# A minibinder interface on the KEOPS Pcc1-like subunit

The starting design is a helical minibinder of 69 residues, modelled against the KEOPS complex Pcc1-like subunit from Pyrodictiaceae.

Target sequence: MSGCIRLRGLSEKLAKALARSLETEARNPPDPGRGRVVVRAGPSVLEICLEARDLSSARTLVNAYLSLAAAALEAVEAVGG

Starting design: SREAKRKIKKLEKKLAKELEKRVGPEEAAAALPVAEKNVEKLAKAGASLAEILYRVIVLFSVVPNYLLN

Backbone model:
């Protein structure tokens, strides 16, 4: 199972910060057998691409990365950025 | 569990102290409650200790990645 999620409408600065931070988990996932994730920043877009062994693993990875992105945006908002 | 909560709190304190050095005390104080809230949400959802610890590391990293460019 493979695919990409694209989060649009982010400033370039914010997209780069999120990509750098999310890449940390993508490189060292807590459950590496579940699949692979690559995170990239583009102009006003954050791209999260995944390759999972099955649909259940894909759903878990999608939920994990969307939840993490939301939490990271919360942290940036909290510090005034 | 109580032990897992203690490990998470210890990491949060360590990373908040490191964040304070990089971006200042106000930013560290603002980021800590966000991390605590998200840890509680993950724990309620049944996330493993490893998953929670990685999320704490990521949450504290995004602030300097954004503020310091």
């Amino acid at each position: 199972m493979s695919g990409c999620i694209r989060l649009r409408g982010l400033s370039e600065k914010l997209a780069k910060a999120l990509a750098r931070s999310l890449e940390t988990e993508a490189r060292n996932p807590p459950d590496p057998g579940r699949g692979r994730v690559v995170v990239r920043a583009g102009p006003s877009v954050l791209e999260i691409c995944l390759e999972a062994r099955d649909l259940s693993s894909a759903r878990t990875l999608v939920n994990a990365y969307l939840s993490l992105a939301a939490a990271a945006l919360e942290a940036v908002e909290a510090v005034g950025g | 569990s109580r032990e897992a909560k203690r490990k998470i709190k210890k990491l949060e304190k360590k990373l908040a102290k490191e964040l304070e050095k990089r971006v200042g005390p106000e930013e560290a104080a603002a980021a800590l409650p966000v991390a605590e809230k998200n840890v509680e949400k993950l724990a309620k959802a049944g996330a493993s200790l490893a998953e929670i610890l990685y999320r704490v590391i990521v949450l504290f990293s995004v602030v300097p990645n954004y503020l310091l460019n």

All structures and effects described here are computed from models of the interface, not measured.

Binder helix 3 makes most of the contacts. At one end, its E51 and Y54 meet the target loop around P30, and its R55 forms a salt bridge with target E25. In the middle, binder V58, L59, V62 and V63 cover a largely nonpolar helical surface, while binder S61 and N65 hydrogen-bond to target S21. Binder Y66 sits at the far end. Helix 2 runs alongside, touching the target between A71 and V79.

Each variant is made from the working design, the best so far, and compared with it. Changes always refer to binder residues.

## The contact faces of helices 2 and 3

V34A+S61A alters V34, which rests against target E74 and A75, and S61, which hydrogen-bonds to target S21. The pair is predicted to impair binding severely, and the starting design stays in place. No reliable bound arrangement emerges. Alanine offers less nonpolar surface than valine and lacks serine's hydroxyl, so either loss could matter, and this variant cannot separate them.

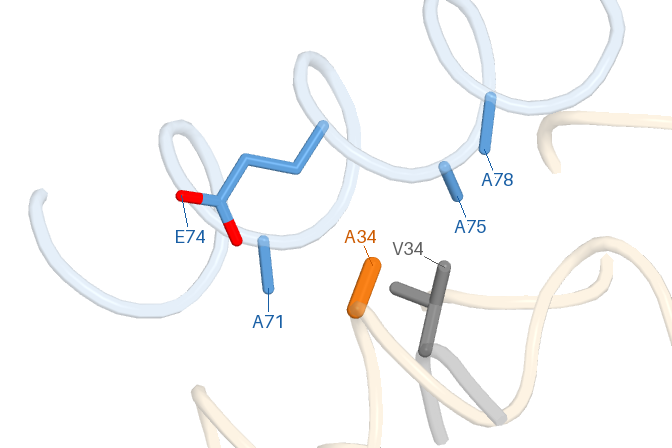
V34A beside target A71, E74, A75 and A78, with the old side chain in gray, the new one in orange and target residues in blue. Dashes in these pictures mark polar contacts in a single prediction; the text counts only contacts that most of the models share.

In E27V+Y54Q, the original E27 touches target V79, while Y54 lies against target N28 and P30 and hydrogen-bonds to the N28 backbone. This variant is predicted to improve binding and becomes the working design. V27 still touches V79, and Q54 keeps the backbone hydrogen bond without the ring's packing. Elsewhere, binder A30 loses contact with target A78, and binder K37 loses its salt bridge with target E74. Valine plausibly suits a nonpolar neighbour better than glutamate does, and glutamine may fit more easily by the loop, but neither change can be credited alone.

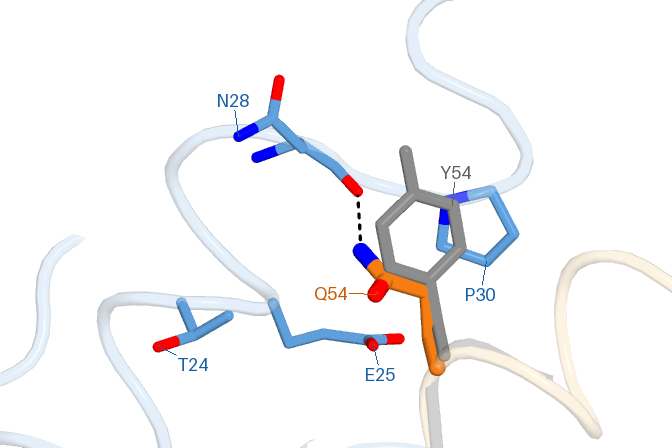
Y54Q with target T24, E25, N28 and P30.

L59V shortens a helix 3 side chain that contacts target A71 and A72. Binding is predicted to improve, so the change is carried forward. V59 touches only A71, and binder R55 gains packing against target S67. A smaller side chain may let the helix settle more comfortably against this alanine-rich surface.

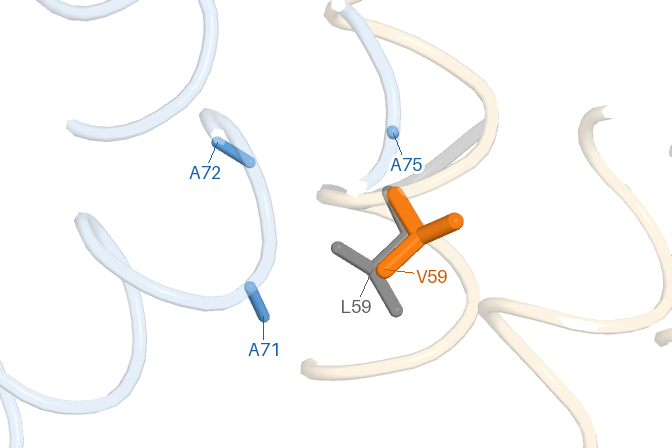
L59V facing target A71, A72 and A75.

## Helix 1 and the flank of helix 3

I8T changes a helix 1 residue that has no consistent contact with the target. Predicted binding is essentially unchanged, and the working design keeps I8. Threonine makes no lasting contact either, which probably explains the lack of effect.

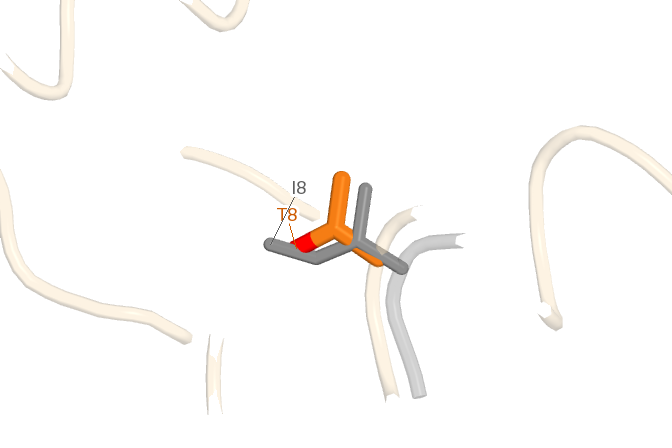
I8T, with no target residue near enough to be drawn.

I57R replaces a helix 3 isoleucine that also lacks a regular partner on the target. The change is predicted to improve binding and joins the working design. R57 forms a salt bridge with target E25, while packing is lost between binder A50 and target P30 and between binder V62 and target S21. The likely benefit is that a long, positively charged side chain reaches an acidic group that isoleucine cannot pair with.

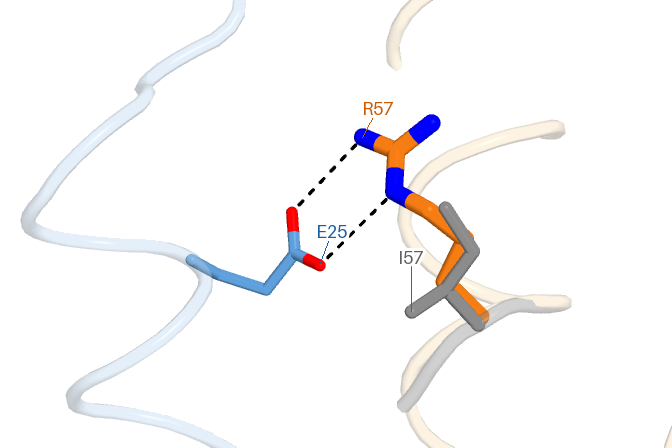
I57R and target E25.

## Helix 3 at positions 57 and 66

Y66R replaces the tyrosine that nestles among target K13, L14, A17, V76 and G81. A large impairment of binding is predicted, and Y66 stays. The variant cannot be placed on the target with confidence, so its contacts are unknown. A broad aromatic ring probably suits this mostly nonpolar patch better than a flexible, charged side chain, which target K13 might also repel.

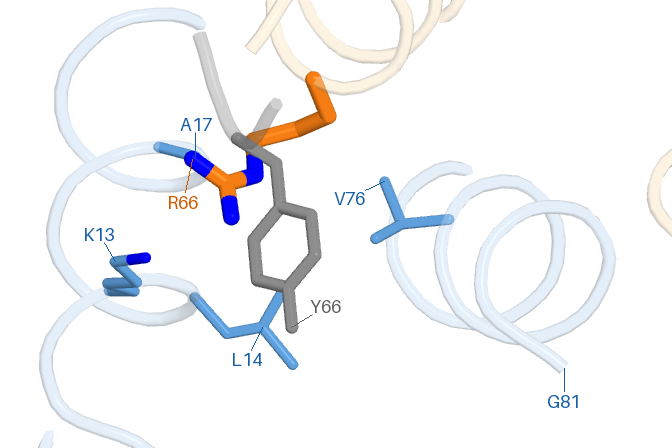
Y66R with target K13, L14, A17, V76 and G81.

R57P puts proline in place of the arginine paired with target E25. It is predicted to impair binding greatly and is set aside. The models give no dependable complex. Proline cannot form the salt bridge, but neither could the earlier isoleucine, so the backbone is a likely further cause: proline lacks the amide hydrogen used in helical hydrogen bonding and may distort helix 3.

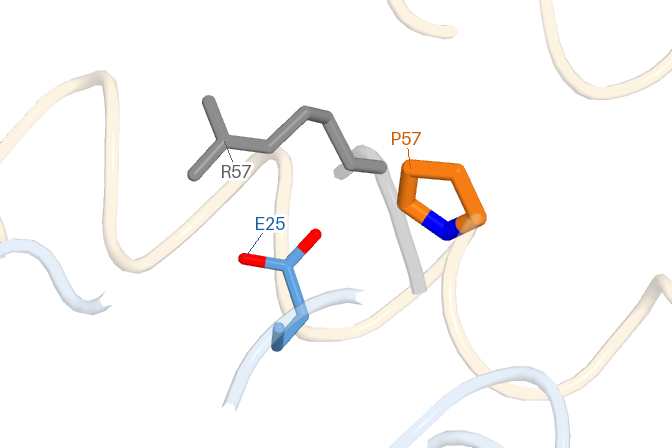
R57P near target E25, with the variant laid onto the earlier design's pose.

R57A+Y66D changes both the arginine that reaches target E25 and the tyrosine on the patch around target L14 and V76. Together they are predicted to impair binding sharply, and neither is kept. Again, no trustworthy binding position is found. Alanine gives up the charge pair, and aspartate brings a short, charged group to a site that held a ring. How the damage divides between them is unresolved.

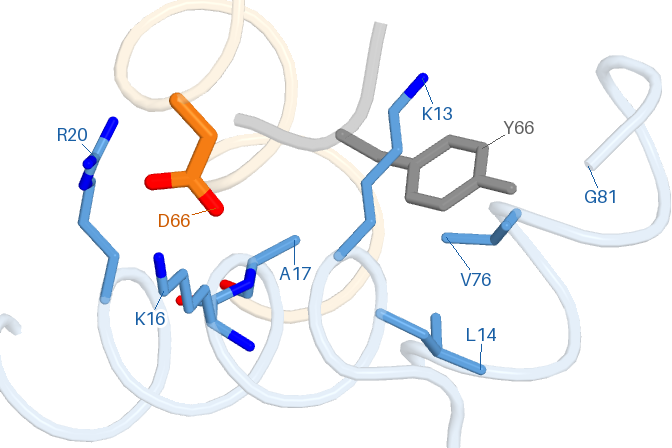
Y66D overlaid on the earlier design's pose, with target K13, L14, K16, A17, R20, V76 and G81.

## Helix 2 along target A71 to V79

N38H exchanges an asparagine that hydrogen-bonds to target E74. Binding is predicted to stay about the same, so N38 remains. Histidine preserves the hydrogen bond and adds contact with target A71. It appears to be a comparable polar partner whose extra packing brings no clear benefit.

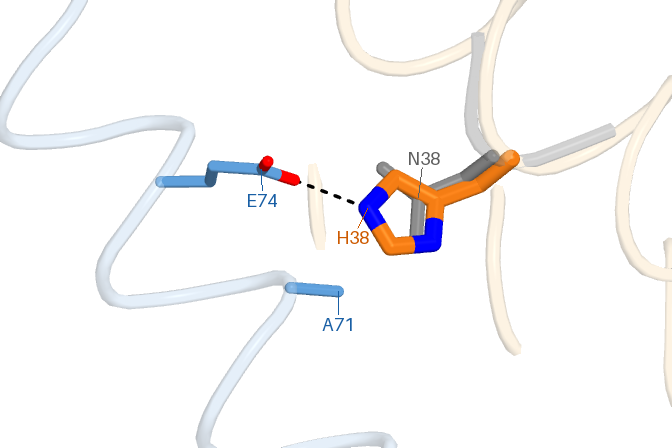
N38H beside target A71 and E74.

A30I enlarges a residue that touches target V79. This has little effect on predicted binding and is not carried forward. I30 reaches target A78 as well as V79. The position seems to have room for a larger nonpolar side chain without needing one.

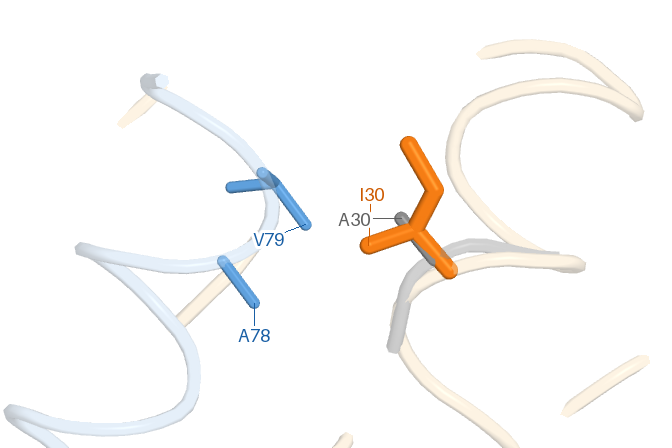
A30I beside target A78 and V79.

N38K substitutes lysine for the asparagine hydrogen-bonded to target E74. The change is predicted to impair binding severely, and the working design keeps N38. K38 packs against target A71 and forms a salt bridge with E74, so the contacts do not explain the result. One possibility is that confining a long, charged side chain and stripping away its water costs more than the salt bridge returns.

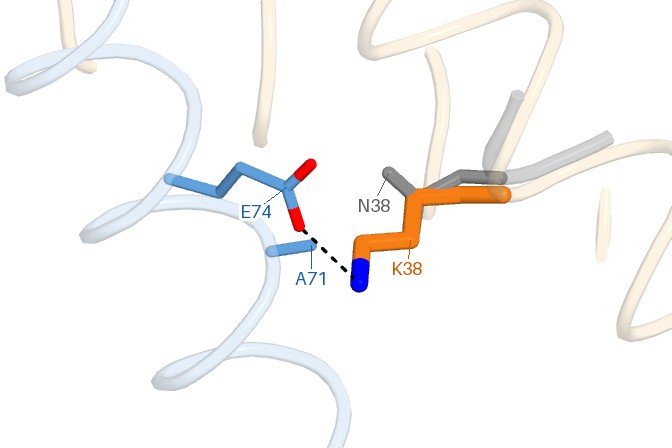
N38K with target A71 and E74.

## The two ends of helix 3 and neighbouring helix 2

S61H+Y66S alters the serine hydrogen-bonded to target S21 and the tyrosine lying against target K13, L14, A17, V76 and G81. Predicted binding is heavily impaired, and both changes are dropped. The binder's placement is too uncertain to assign contacts. Histidine may crowd the space near S21, and serine would leave much of the tyrosine's patch uncovered, though neither effect is isolated here.

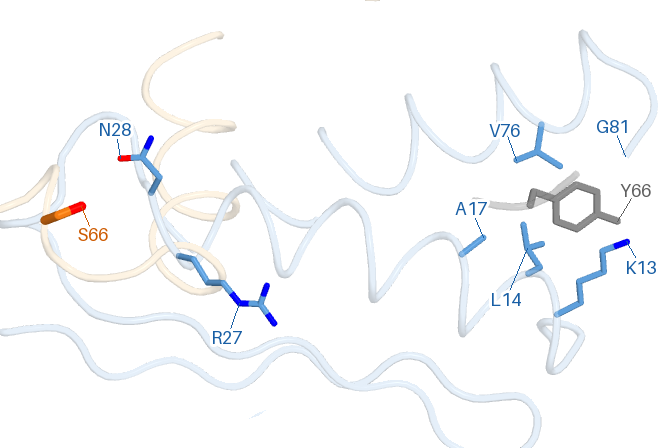
Y66S superimposed on the earlier design's pose, with target K13, L14, A17, R27, N28, V76 and G81.

A30I+Q54F changes A30, next to target V79, and Q54, which in the current working design hydrogen-bonds to target E25 and packs against E25, P30 and L68. The combination is predicted to impair binding greatly and is not adopted. I30 touches target A78 and V79, while F54 spreads across target E25, A26, P29, P30, Y65 and L68 without the hydrogen bond.

Other contacts shift too. Binder V34 trades target A75 for A78, binder N38 and A50 gain packing on target A71 and P30 respectively, and binder R55 stops packing against target S67. Since A30I alone is roughly neutral, the phenylalanine, or its combination with I30, is the likely cause. Added bulk at both sites may alter how the helices sit.

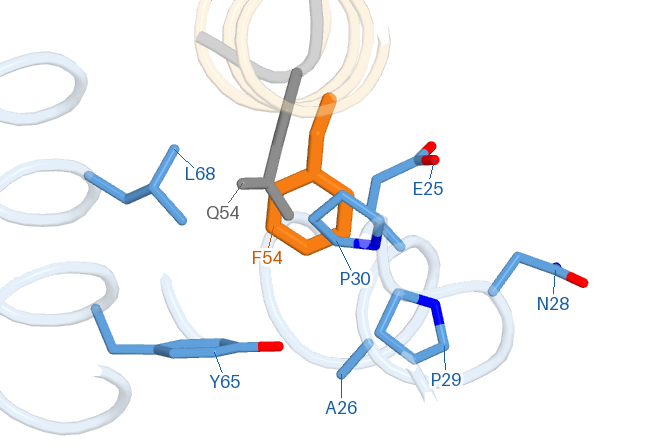
Q54F in the A30I+Q54F variant, with target E25, A26, N28, P29, P30, Y65 and L68.

A50R+Y66D replaces A50, which only grazes target P30, along with the tyrosine on the patch around target L14 and V76. The prediction is a large impairment of binding, leaving the working design as it is. No convincing bound arrangement is obtained. The effect of A50R cannot be separated out, but the result agrees with the other variants that remove Y66.

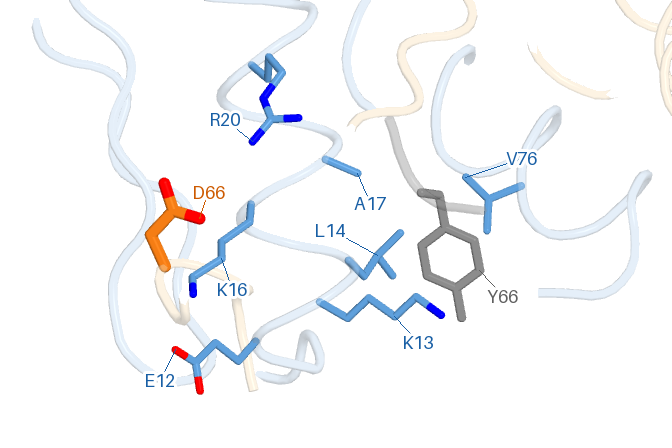
Y66D in the A50R+Y66D variant, laid onto the earlier design's pose, with target E12, K13, L14, K16, A17, R20 and V76.

Q54F alone replaces the glutamine that hydrogen-bonds to target E25 and also touches target P30 and L68. It is predicted to impair binding, though less than A30I+Q54F does, and Q54 is retained. F54 contacts target E25, A26, P30 and L68. Binder A50, R57 and V62 also gain packing against target P30, E25 and S21 respectively. The added contact apparently fails to make up for losing a polar group that can hydrogen-bond in this region.

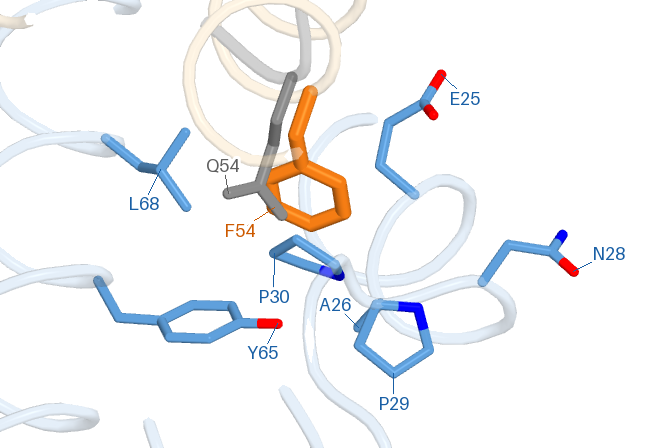
Q54F as a single change, with target E25, A26, N28, P29, P30, Y65 and L68.

N38M places methionine on helix 2 where asparagine hydrogen-bonds to target E74. This is predicted to impair binding, and N38 stays. M38 lies against target A71 and E74 with no hydrogen bond, while binder V58, V59 and V62 gain packing against target A72, A75 and S21 respectively. Taken with histidine and lysine, the result suggests that position 38 suits a fairly compact hydrogen-bonding side chain better than a long, flexible one.

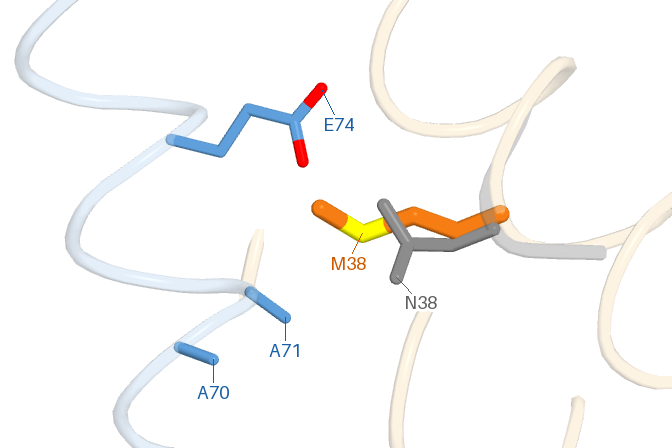
N38M with target A70, A71 and E74.

## What the target wants from a binder

The best design overall carries E27V+Y54Q+I57R+L59V. It is predicted to bind far better than the starting design, and its interface is modelled with confidence.

Final design: SREAKRKIKKLEKKLAKELEKRVGPEVAAAALPVAEKNVEKLAKAGASLAEILQRVRVVFSVVPNYLLN

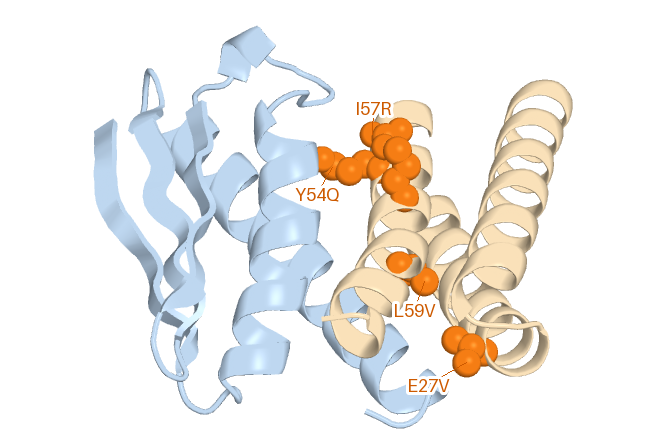
The whole final complex, with the target in pale blue, the binder in pale orange and side chains that differ from the start as orange spheres.

The predictions favor an unbroken helix 3 that presents modest nonpolar side chains to the target's helices. Binder V58, V59, V62 and V63 form this strip, with valine preferred to leucine at 59. At its end, Y66 covers the patch around target L14, A17 and V76. Every variant lacking that tyrosine is predicted to bind far worse, although only Y66R tests the position alone.

Around the strip, the predictions favor well-placed polar groups: arginine at 57 and glutamine at 54 for target E25, and asparagine or histidine at 38 for target E74. Binder S61 and N65 hydrogen-bond to target S21, and binder V27 and V34 supply packing from helix 2, but their individual contributions are not isolated. Position 30 accepts alanine or, as a single change, isoleucine.

The models argue against proline at 57, phenylalanine at 54, lysine or methionine at 38, replacing Y66 with a charged or small polar residue, and trimming V34 and S61 together. Extra contacts alone are a poor guide on this target, since several variants add them while predicted binding stays level or falls.